The binder covers a mixed surface on a bacterial YlxR domain-containing protein: a hydrophobic patch of isoleucines and prolines, a lysine-bearing loop and the C-terminal tail. It is an antibody Fv, with its heavy chain (HC) and light chain (LC) numbered sequentially as shown.

Target: MLRKKQVTKNWNKNRSESLSTVKKIPQRQCVGCQQMKSKKEMIRVLHTAENEFILDPTGKKSGRGAYICPDAECLNKAIKNKGLERSFKQAIPKEVYENLQKELAEIENR

Starting design: VH: QITLKESGPTLVKPTQTLTLTCTFSGFPGSIDGDDISWIRQPPGKALEWLALIFGNDMGANNPSLKSRLTVTKDTSKNQVVLTMTNMDPVDTATYYCARMGDSADFDYWGQGTLVTVSS VL: DIQMTQSPSSLSTSVGDRVTITCRASQGISKQLAWYQQKPGKAPKLLIYEASNLHSGVASRFSGSGSGTDFTFTISSLQPEDVATYFCQQTLLFRGTFGQGTKLEIK

Structure prediction before any mutation:
Amino acid sequence: MLRKKQVTKNWNKNRSESLSTVKKIPQRQCVGCQQMKSKKEMIRVLHTAENEFILDPTGKKSGRGAYICPDAECLNKAIKNKGLERSFKQAIPKEVYENLQKELAEIENR
Amino acid sequence: QITLKESGPTLVKPTQTLTLTCTFSGFPGSIDGDDISWIRQPPGKALEWLALIFGNDMGANNPSLKSRLTVTKDTSKNQVVLTMTNMDPVDTATYYCARMGDSADFDYWGQGTLVTVSS
Amino acid sequence: DIQMTQSPSSLSTSVGDRVTITCRASQGISKQLAWYQQKPGKAPKLLIYEASNLHSGVASRFSGSGSGTDFTFTISSLQPEDVATYFCQQTLLFRGTFGQGTKLEIK
């Protein structure tokens, strides 16, 4: 039985197991399909301090982020339901959506 | 110190498939979570981005070469492998692997390997 | 695609001189620009990221400025070891595009 952080109980010291049940990757809701998924399975749409909207597949860049599944269907849903505009609290120009769609088409899961 | 090193053939005939391996070593020596790119430079010409594999196992290929490129990552071996099909003399270049930093710059580069494509 | 155009394509100047190289993006990229140094037969070396931030271990005579579409790279006092090709890269999109480079030589 593996224990992690779980941790209704407290503290350990352990024994001889190379430990492991710590959840290292938080979950986020896809703005398109509304499903909760690991951040590893999704792509961040980033709004930068310089008012740019870009894809941030690494999640490393500074700025405000929203998450979508890395497929065109979820991006299209997020555009149609205004989910990205609600997340960023501002209108997003058509040209920005077109660029995001183009950039997303270049990304694929392995 | 983190290092990247490209390995593979230096001479390839037209139509053959090129396979290059980028091996990541040094402390810390794991590519898990790192973003690795393949970039090439024809002699005397500008750098050209080829492909990127992200720490979350998504990837992207240069769309002008998309169907010719495959990039895979093997974290147990600390390797990223580029496969490029149907090589042509115009593909003669130095091939680099590089780590993409937090600002989407490339902060660590391999030494590069020159690949010559000729009959 | 975002095209990056550098000027000049080559430059020959004297030790101690101020060197200025420019990079223009085909569309606004805010401050998402990097500068690299490449010596013959060597891999590129990152000098400046996000237009103006010096990368760790880079000499203070190197600097960068600009935002939007027009960017400038400066060497305040050229040293013999600065002979190299310098080039910019837009870092706004993960699919980075590179300038064609500026070859810097000593007279």

All structures and binding effects here are computed, and none has been tested experimentally.

## Variant 1: LC p.Gln32Trp

LC Gln32, in CDR-L1, hydrogen-bonds to target Lys61. Is the p.Gln32Trp variant predicted to bind worse than the starting design?

Result: No, far better, and the mutation is kept. The pose shifts, and tryptophan lies against target Thr48 and Lys61 while hydrogen-bonding to Glu52. LC Lys31 also gains a salt bridge to target Glu50. The indole probably suits this spot by offering both a broad face and a hydrogen-bond donor.

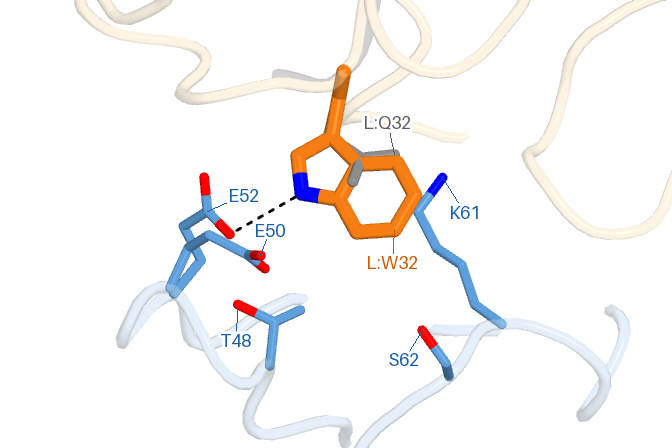
LC p.Gln32Trp near target Thr48, Glu52 and Lys61, with the old binder overlaid on the new pose (old side chain gray, new orange, target residues blue). These views use one predicted model apiece and draw its polar contacts as dashes; the description keeps to bonds found in a majority of the models.

## Variant 2: HC p.Ser103Gln

HC Ser103, in CDR-H3, hydrogen-bonds through its backbone to target Lys61. How would you characterise the predicted outcome of p.Ser103Gln?

Result: Impaired binding is predicted, so serine stays. Glutamine makes the same backbone bond, leaving the loss unexplained by the contacts.

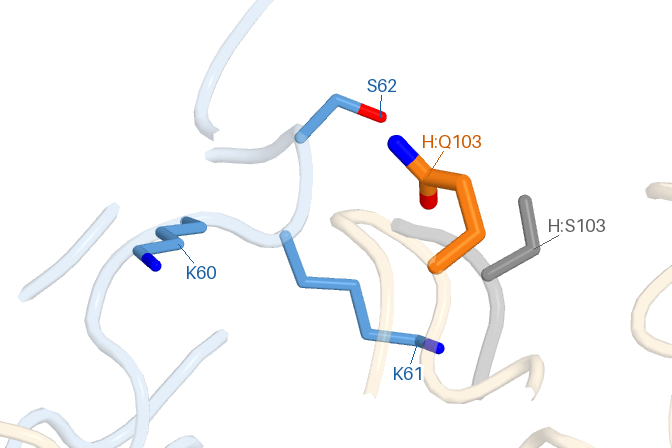
HC p.Ser103Gln beside target Lys60, Lys61 and Ser62.

## Variant 3: LC p.Phe94Ala

LC Phe94, in CDR-L3, rests against target Pro57 and Ile107. How should the p.Phe94Ala variant bind compared with the best design so far?

Result: It is predicted to bind far more weakly and is dropped. No reliable complex emerges. Alanine's methyl group is probably too small to cover the hydrophobic patch beneath the ring.

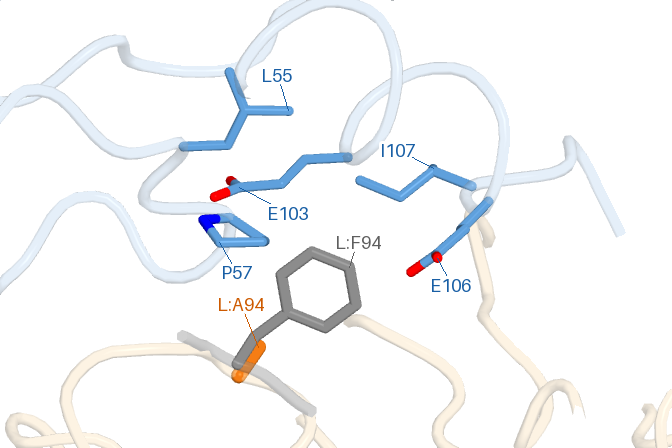
LC p.Phe94Ala with target Leu55, Pro57 and Ile107.

## Variant 4: HC p.Ala60Val and p.Met100Glu

HC Ala60, in CDR-H2, grazes target Glu106 and Ile107, while HC Met100, in CDR-H3, just reaches target Thr58. Will the modelled target be bound less tightly after p.Ala60Val and p.Met100Glu?

Result: Yes, the prediction is far less tightly, and neither mutation is kept. The binder's placement becomes uncertain. Crowding by valine or burial of glutamate's charge could be responsible, but the two cannot be separated.

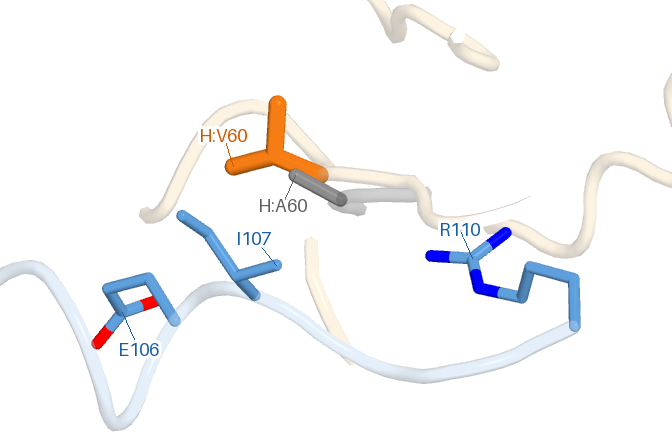
HC p.Ala60Val near target Glu106, Ile107 and Arg110.

## Variant 5: HC p.Gly33Asp and p.Gly59Ser

HC Gly33, in CDR-H1, makes a backbone hydrogen bond to target Lys60. HC Gly59, in CDR-H2, pairs backbone to backbone with target Glu108. Is the variant with p.Gly33Asp and p.Gly59Ser expected to bind worse?

Result: No, it is expected to bind better, and both mutations carry forward. Both hydrogen bonds persist, so the contacts do not explain the gain. Replacing flexible glycines may steady the loops, though neither mutation can be credited alone.

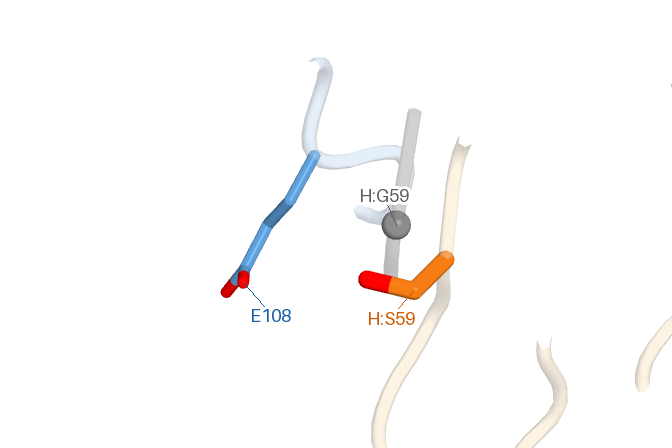
HC p.Gly59Ser beside target Glu108.

## Variant 6: HC p.Ser59Lys and LC p.Arg95Pro

HC Ser59 holds the backbone bond to target Glu108. LC Arg95, in CDR-L3, leans on target Glu106 and forms a salt bridge with it. What outcome would you predict for p.Ser59Lys with p.Arg95Pro?

Result: Severely impaired binding is predicted, and both are discarded. The model gives no dependable pose. Proline removes a positive charge and may distort the loop, but the lysine could also contribute.

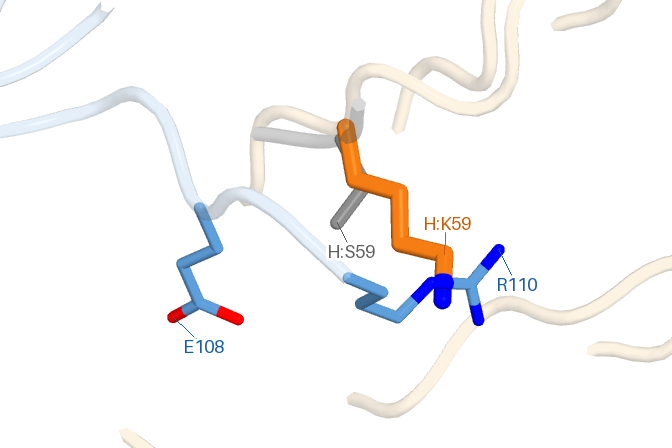
HC p.Ser59Lys, overlaid on the earlier design's pose, near target Glu108 and Arg110.

## Variant 7: LC p.Leu92Asp

LC Leu92, in CDR-L3, sits against target Glu52 and Ile54. How does predicted binding of the p.Leu92Asp variant compare with the best design so far?

Result: It is computed to bind far more weakly, so leucine stays. With no trustworthy pose to inspect, a plausible reading is that aspartate gives up hydrophobic contact with target Ile54 and repels Glu52.

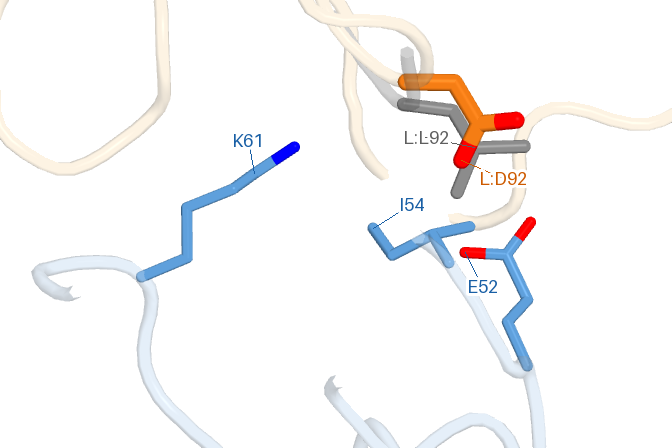
LC p.Leu92Asp with target Glu52, Ile54 and Lys61.

## Variant 8: HC p.Phe54Trp

HC Phe54, in CDR-H2, covers target Pro57 and Thr58. Should we expect the target to be bound less tightly after p.Phe54Trp?

Result: Yes, less tightly in the model, and phenylalanine stays. Tryptophan touches target Pro57 and Ile107. HC Asp35 loses its salt bridge to target Lys60 and gains a hydrogen bond to Thr58, while LC Lys31 stops packing against target Glu50. The larger ring may fit awkwardly among its present neighbours.

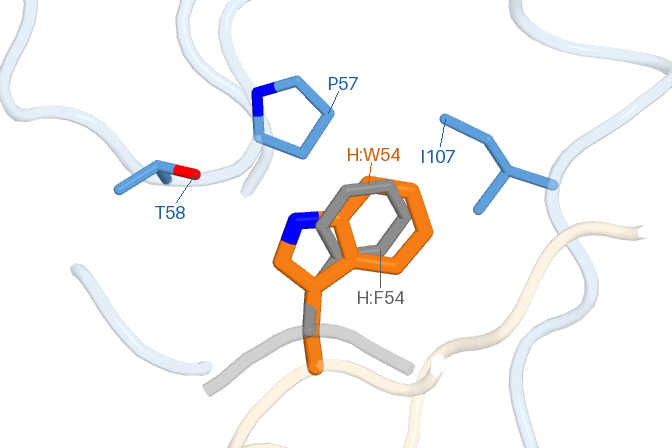
HC p.Phe54Trp near target Pro57, Thr58 and Ile107.

## Variant 9: HC p.Asp102Ala

HC Asp102, in CDR-H3, lies against target Lys60. Is the p.Asp102Ala variant predicted to bind worse?

Result: No, about equally, and it is not adopted. Alanine still touches target Lys60, which suggests that this contact does not depend on a negative charge.

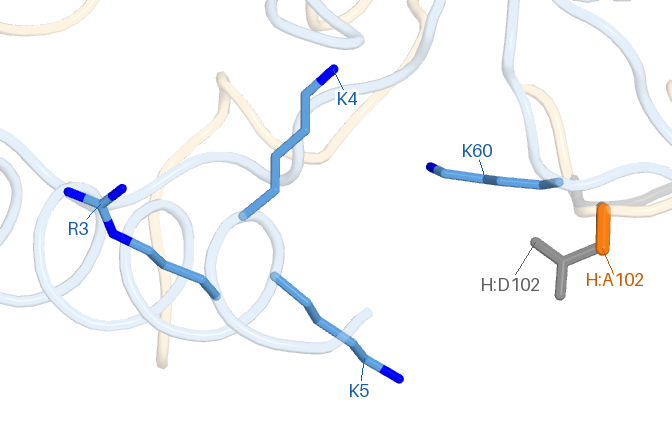
HC p.Asp102Ala with target Arg3, Lys5 and Lys60.

## Variant 10: HC p.Met58Leu

HC Met58, in CDR-H2, nestles among target Met42, Pro70, Ile107 and Asn109. How would you characterise the computed effect of p.Met58Leu?

Result: Essentially unchanged binding is predicted, so methionine stays. Leucine trades target Met42 for Ile43 and keeps the other partners, while HC Asn56 gains a hydrogen bond to the backbone of target Met42. Either hydrophobic side chain seems to fill this space adequately.

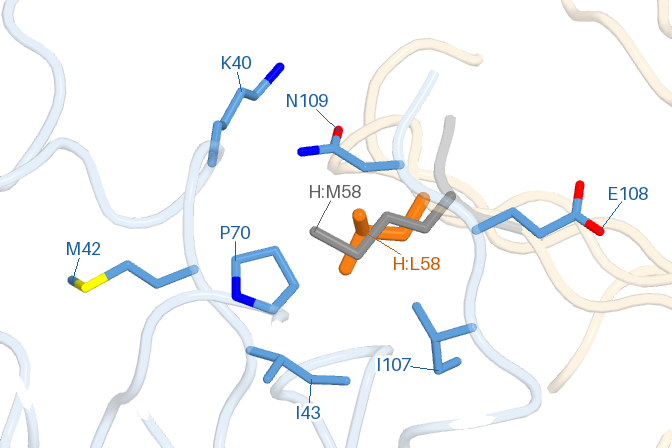
HC p.Met58Leu among target Met42, Ile43, Pro70, Ile107 and Asn109.

## Variant 11: HC p.Phe54Leu and LC p.Arg95Tyr

HC Phe54 contacts target Pro57 and Thr58, and LC Arg95 pairs with target Glu106. How should a variant with p.Phe54Leu and p.Arg95Tyr compare with the best design so far?

Result: It is predicted to bind far more weakly, and both mutations are dropped. The binder cannot be placed with confidence. Losing the ring at HC 54, the charge at LC 95, or both could account for this.

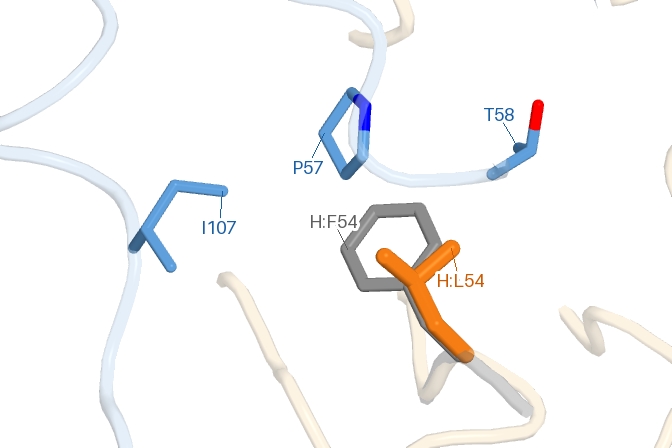
HC p.Phe54Leu, overlaid on the earlier design's pose, near target Pro57, Thr58 and Ile107.

## Variant 12: LC p.Leu92Trp

LC Leu92 meets target Glu52 and Ile54 with a medium-sized, branched side chain. Will the modelled target be bound less tightly after p.Leu92Trp?

Result: Yes, far less tightly by prediction, so leucine remains. Tryptophan keeps both partners and reaches target Thr48. However, HC Ser103 loses its bond to target Lys61, and packing is lost at target Met42 and Glu50. The extra bulk probably disturbs the wider fit.

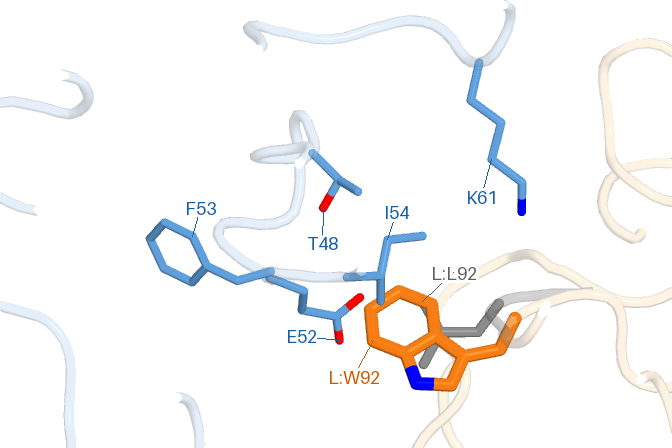
LC p.Leu92Trp beside target Thr48, Glu52 and Ile54.

## Variant 13: LC p.Tyr49Phe

LC Tyr49, in the framework, has no consistent contact with the target. Is the p.Tyr49Phe variant expected to bind worse?

Result: No, predicted binding is about equal, and tyrosine stays. Phenylalanine makes no lasting contact either, so the hydroxyl appears to matter little here.

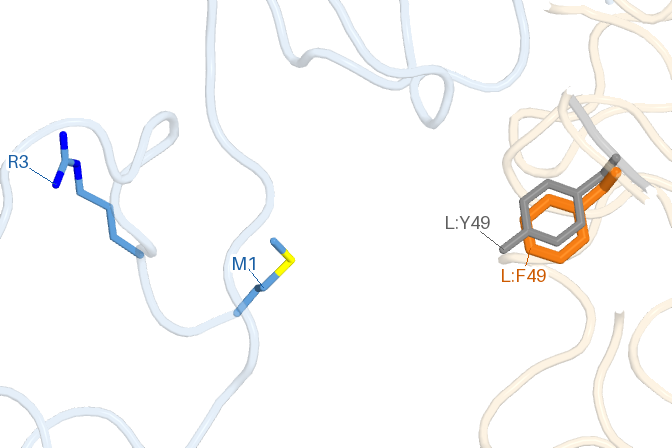
LC p.Tyr49Phe with target Met1 and Arg3.

## Variant 14: HC p.Asp35Ala

HC Asp35, in CDR-H1, touches target Thr58 and forms a salt bridge with Lys60. What binding outcome would you predict for p.Asp35Ala?

Result: Improved binding is predicted, and the mutation is kept. Alanine only brushes target Pro57 and Thr58, and HC Asp33 and Ser103 lose their backbone bonds to the target. In exchange, HC Leu52 reaches target Pro57, and HC Phe54 leaves target Thr58 for Ile43 and Ile107. A small, neutral residue may let these hydrophobic surfaces meet, outweighing the lost salt bridge.

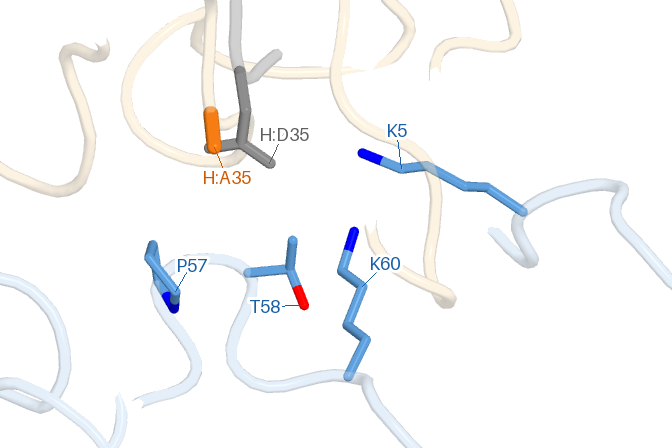
HC p.Asp35Ala near target Pro57, Thr58 and Lys60.

## Variant 15: HC p.Phe54Trp and LC p.His55Gln

HC Phe54 now rests on target Ile43, Pro57 and Ile107. LC His55, in CDR-L2, skims target Arg3. How should a variant with p.Phe54Trp and p.His55Gln compare with the best design so far?

Result: It is predicted to bind about as well, and neither mutation is adopted. Tryptophan keeps the same partners, while glutamine has no stable target contact. HC Ala35 may accommodate the larger ring better than Asp35 does in variant 8, although the two mutations could also offset each other.

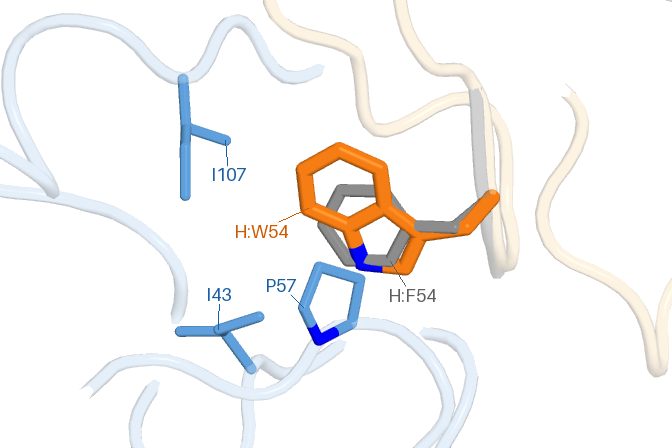
HC p.Phe54Trp with target Ile43, Pro57 and Ile107.

## Variant 16: LC p.His55Gln and p.Arg95Pro

LC His55 lightly touches target Arg3, and LC Arg95 now forms its salt bridge with target Glu103. Should we expect the target to be bound less tightly after p.His55Gln and p.Arg95Pro?

Result: Yes, far less tightly in the model, and both are discarded. No convincing pose is found. Proline is the likelier cause, since variant 6 shares it and variant 15 tolerates the glutamine, but it is never tested alone.

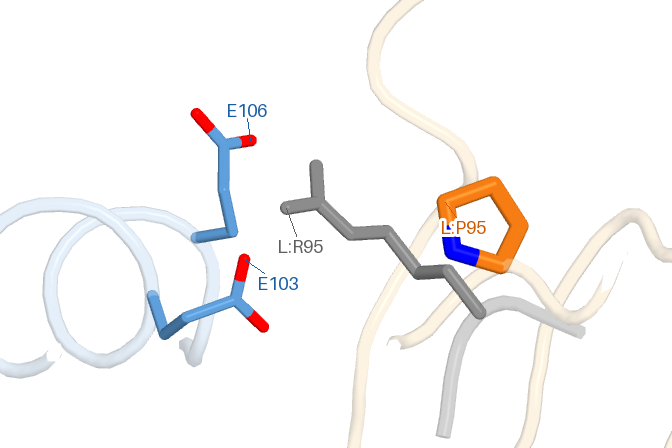
LC p.Arg95Pro, overlaid on the earlier design's pose, near target Glu103 and Glu106.

## What the predictions favor

The best design overall is variant 14, carrying LC p.Gln32Trp with HC p.Gly33Asp, p.Asp35Ala and p.Gly59Ser. It is predicted to bind far better than the starting design.

Final design: VH: QITLKESGPTLVKPTQTLTLTCTFSGFPGSIDDDAISWIRQPPGKALEWLALIFGNDMSANNPSLKSRLTVTKDTSKNQVVLTMTNMDPVDTATYYCARMGDSADFDYWGQGTLVTVSS VL: DIQMTQSPSSLSTSVGDRVTITCRASQGISKWLAWYQQKPGKAPKLLIYEASNLHSGVASRFSGSGSGTDFTFTISSLQPEDVATYFCQQTLLFRGTFGQGTKLEIK

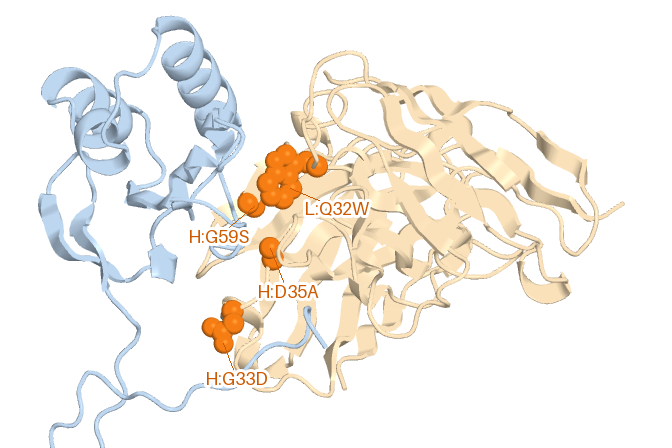
The final complex, with the target pale blue, the binder pale orange and side chains that differ from the start as orange spheres.

The predictions favor hydrophobic cover for target Ile43, Pro57 and Ile107, supplied by aromatic rings at HC 54 and LC 94 and apparently helped by a small, neutral residue at HC 35. Methionine or leucine serves at HC 58. Around target Thr48, Glu52 and Ile54, they favor tryptophan at LC 32 and a medium-sized hydrophobic residue at LC 92.

Among polar contacts, the best models pair the CDR-H2 backbone with the target's tail and set LC Arg95 against a target glutamate. HC Asp33 and Ser59 are favored together over glycines.

The predictions argue against alanine at LC 94 and against negative charge or extra bulk at LC 92. Replacing LC Arg95 also looks risky, though that evidence comes only from paired mutations. Salt bridges are best judged individually: at HC 35, the favored design gives one up and gains hydrophobic contact.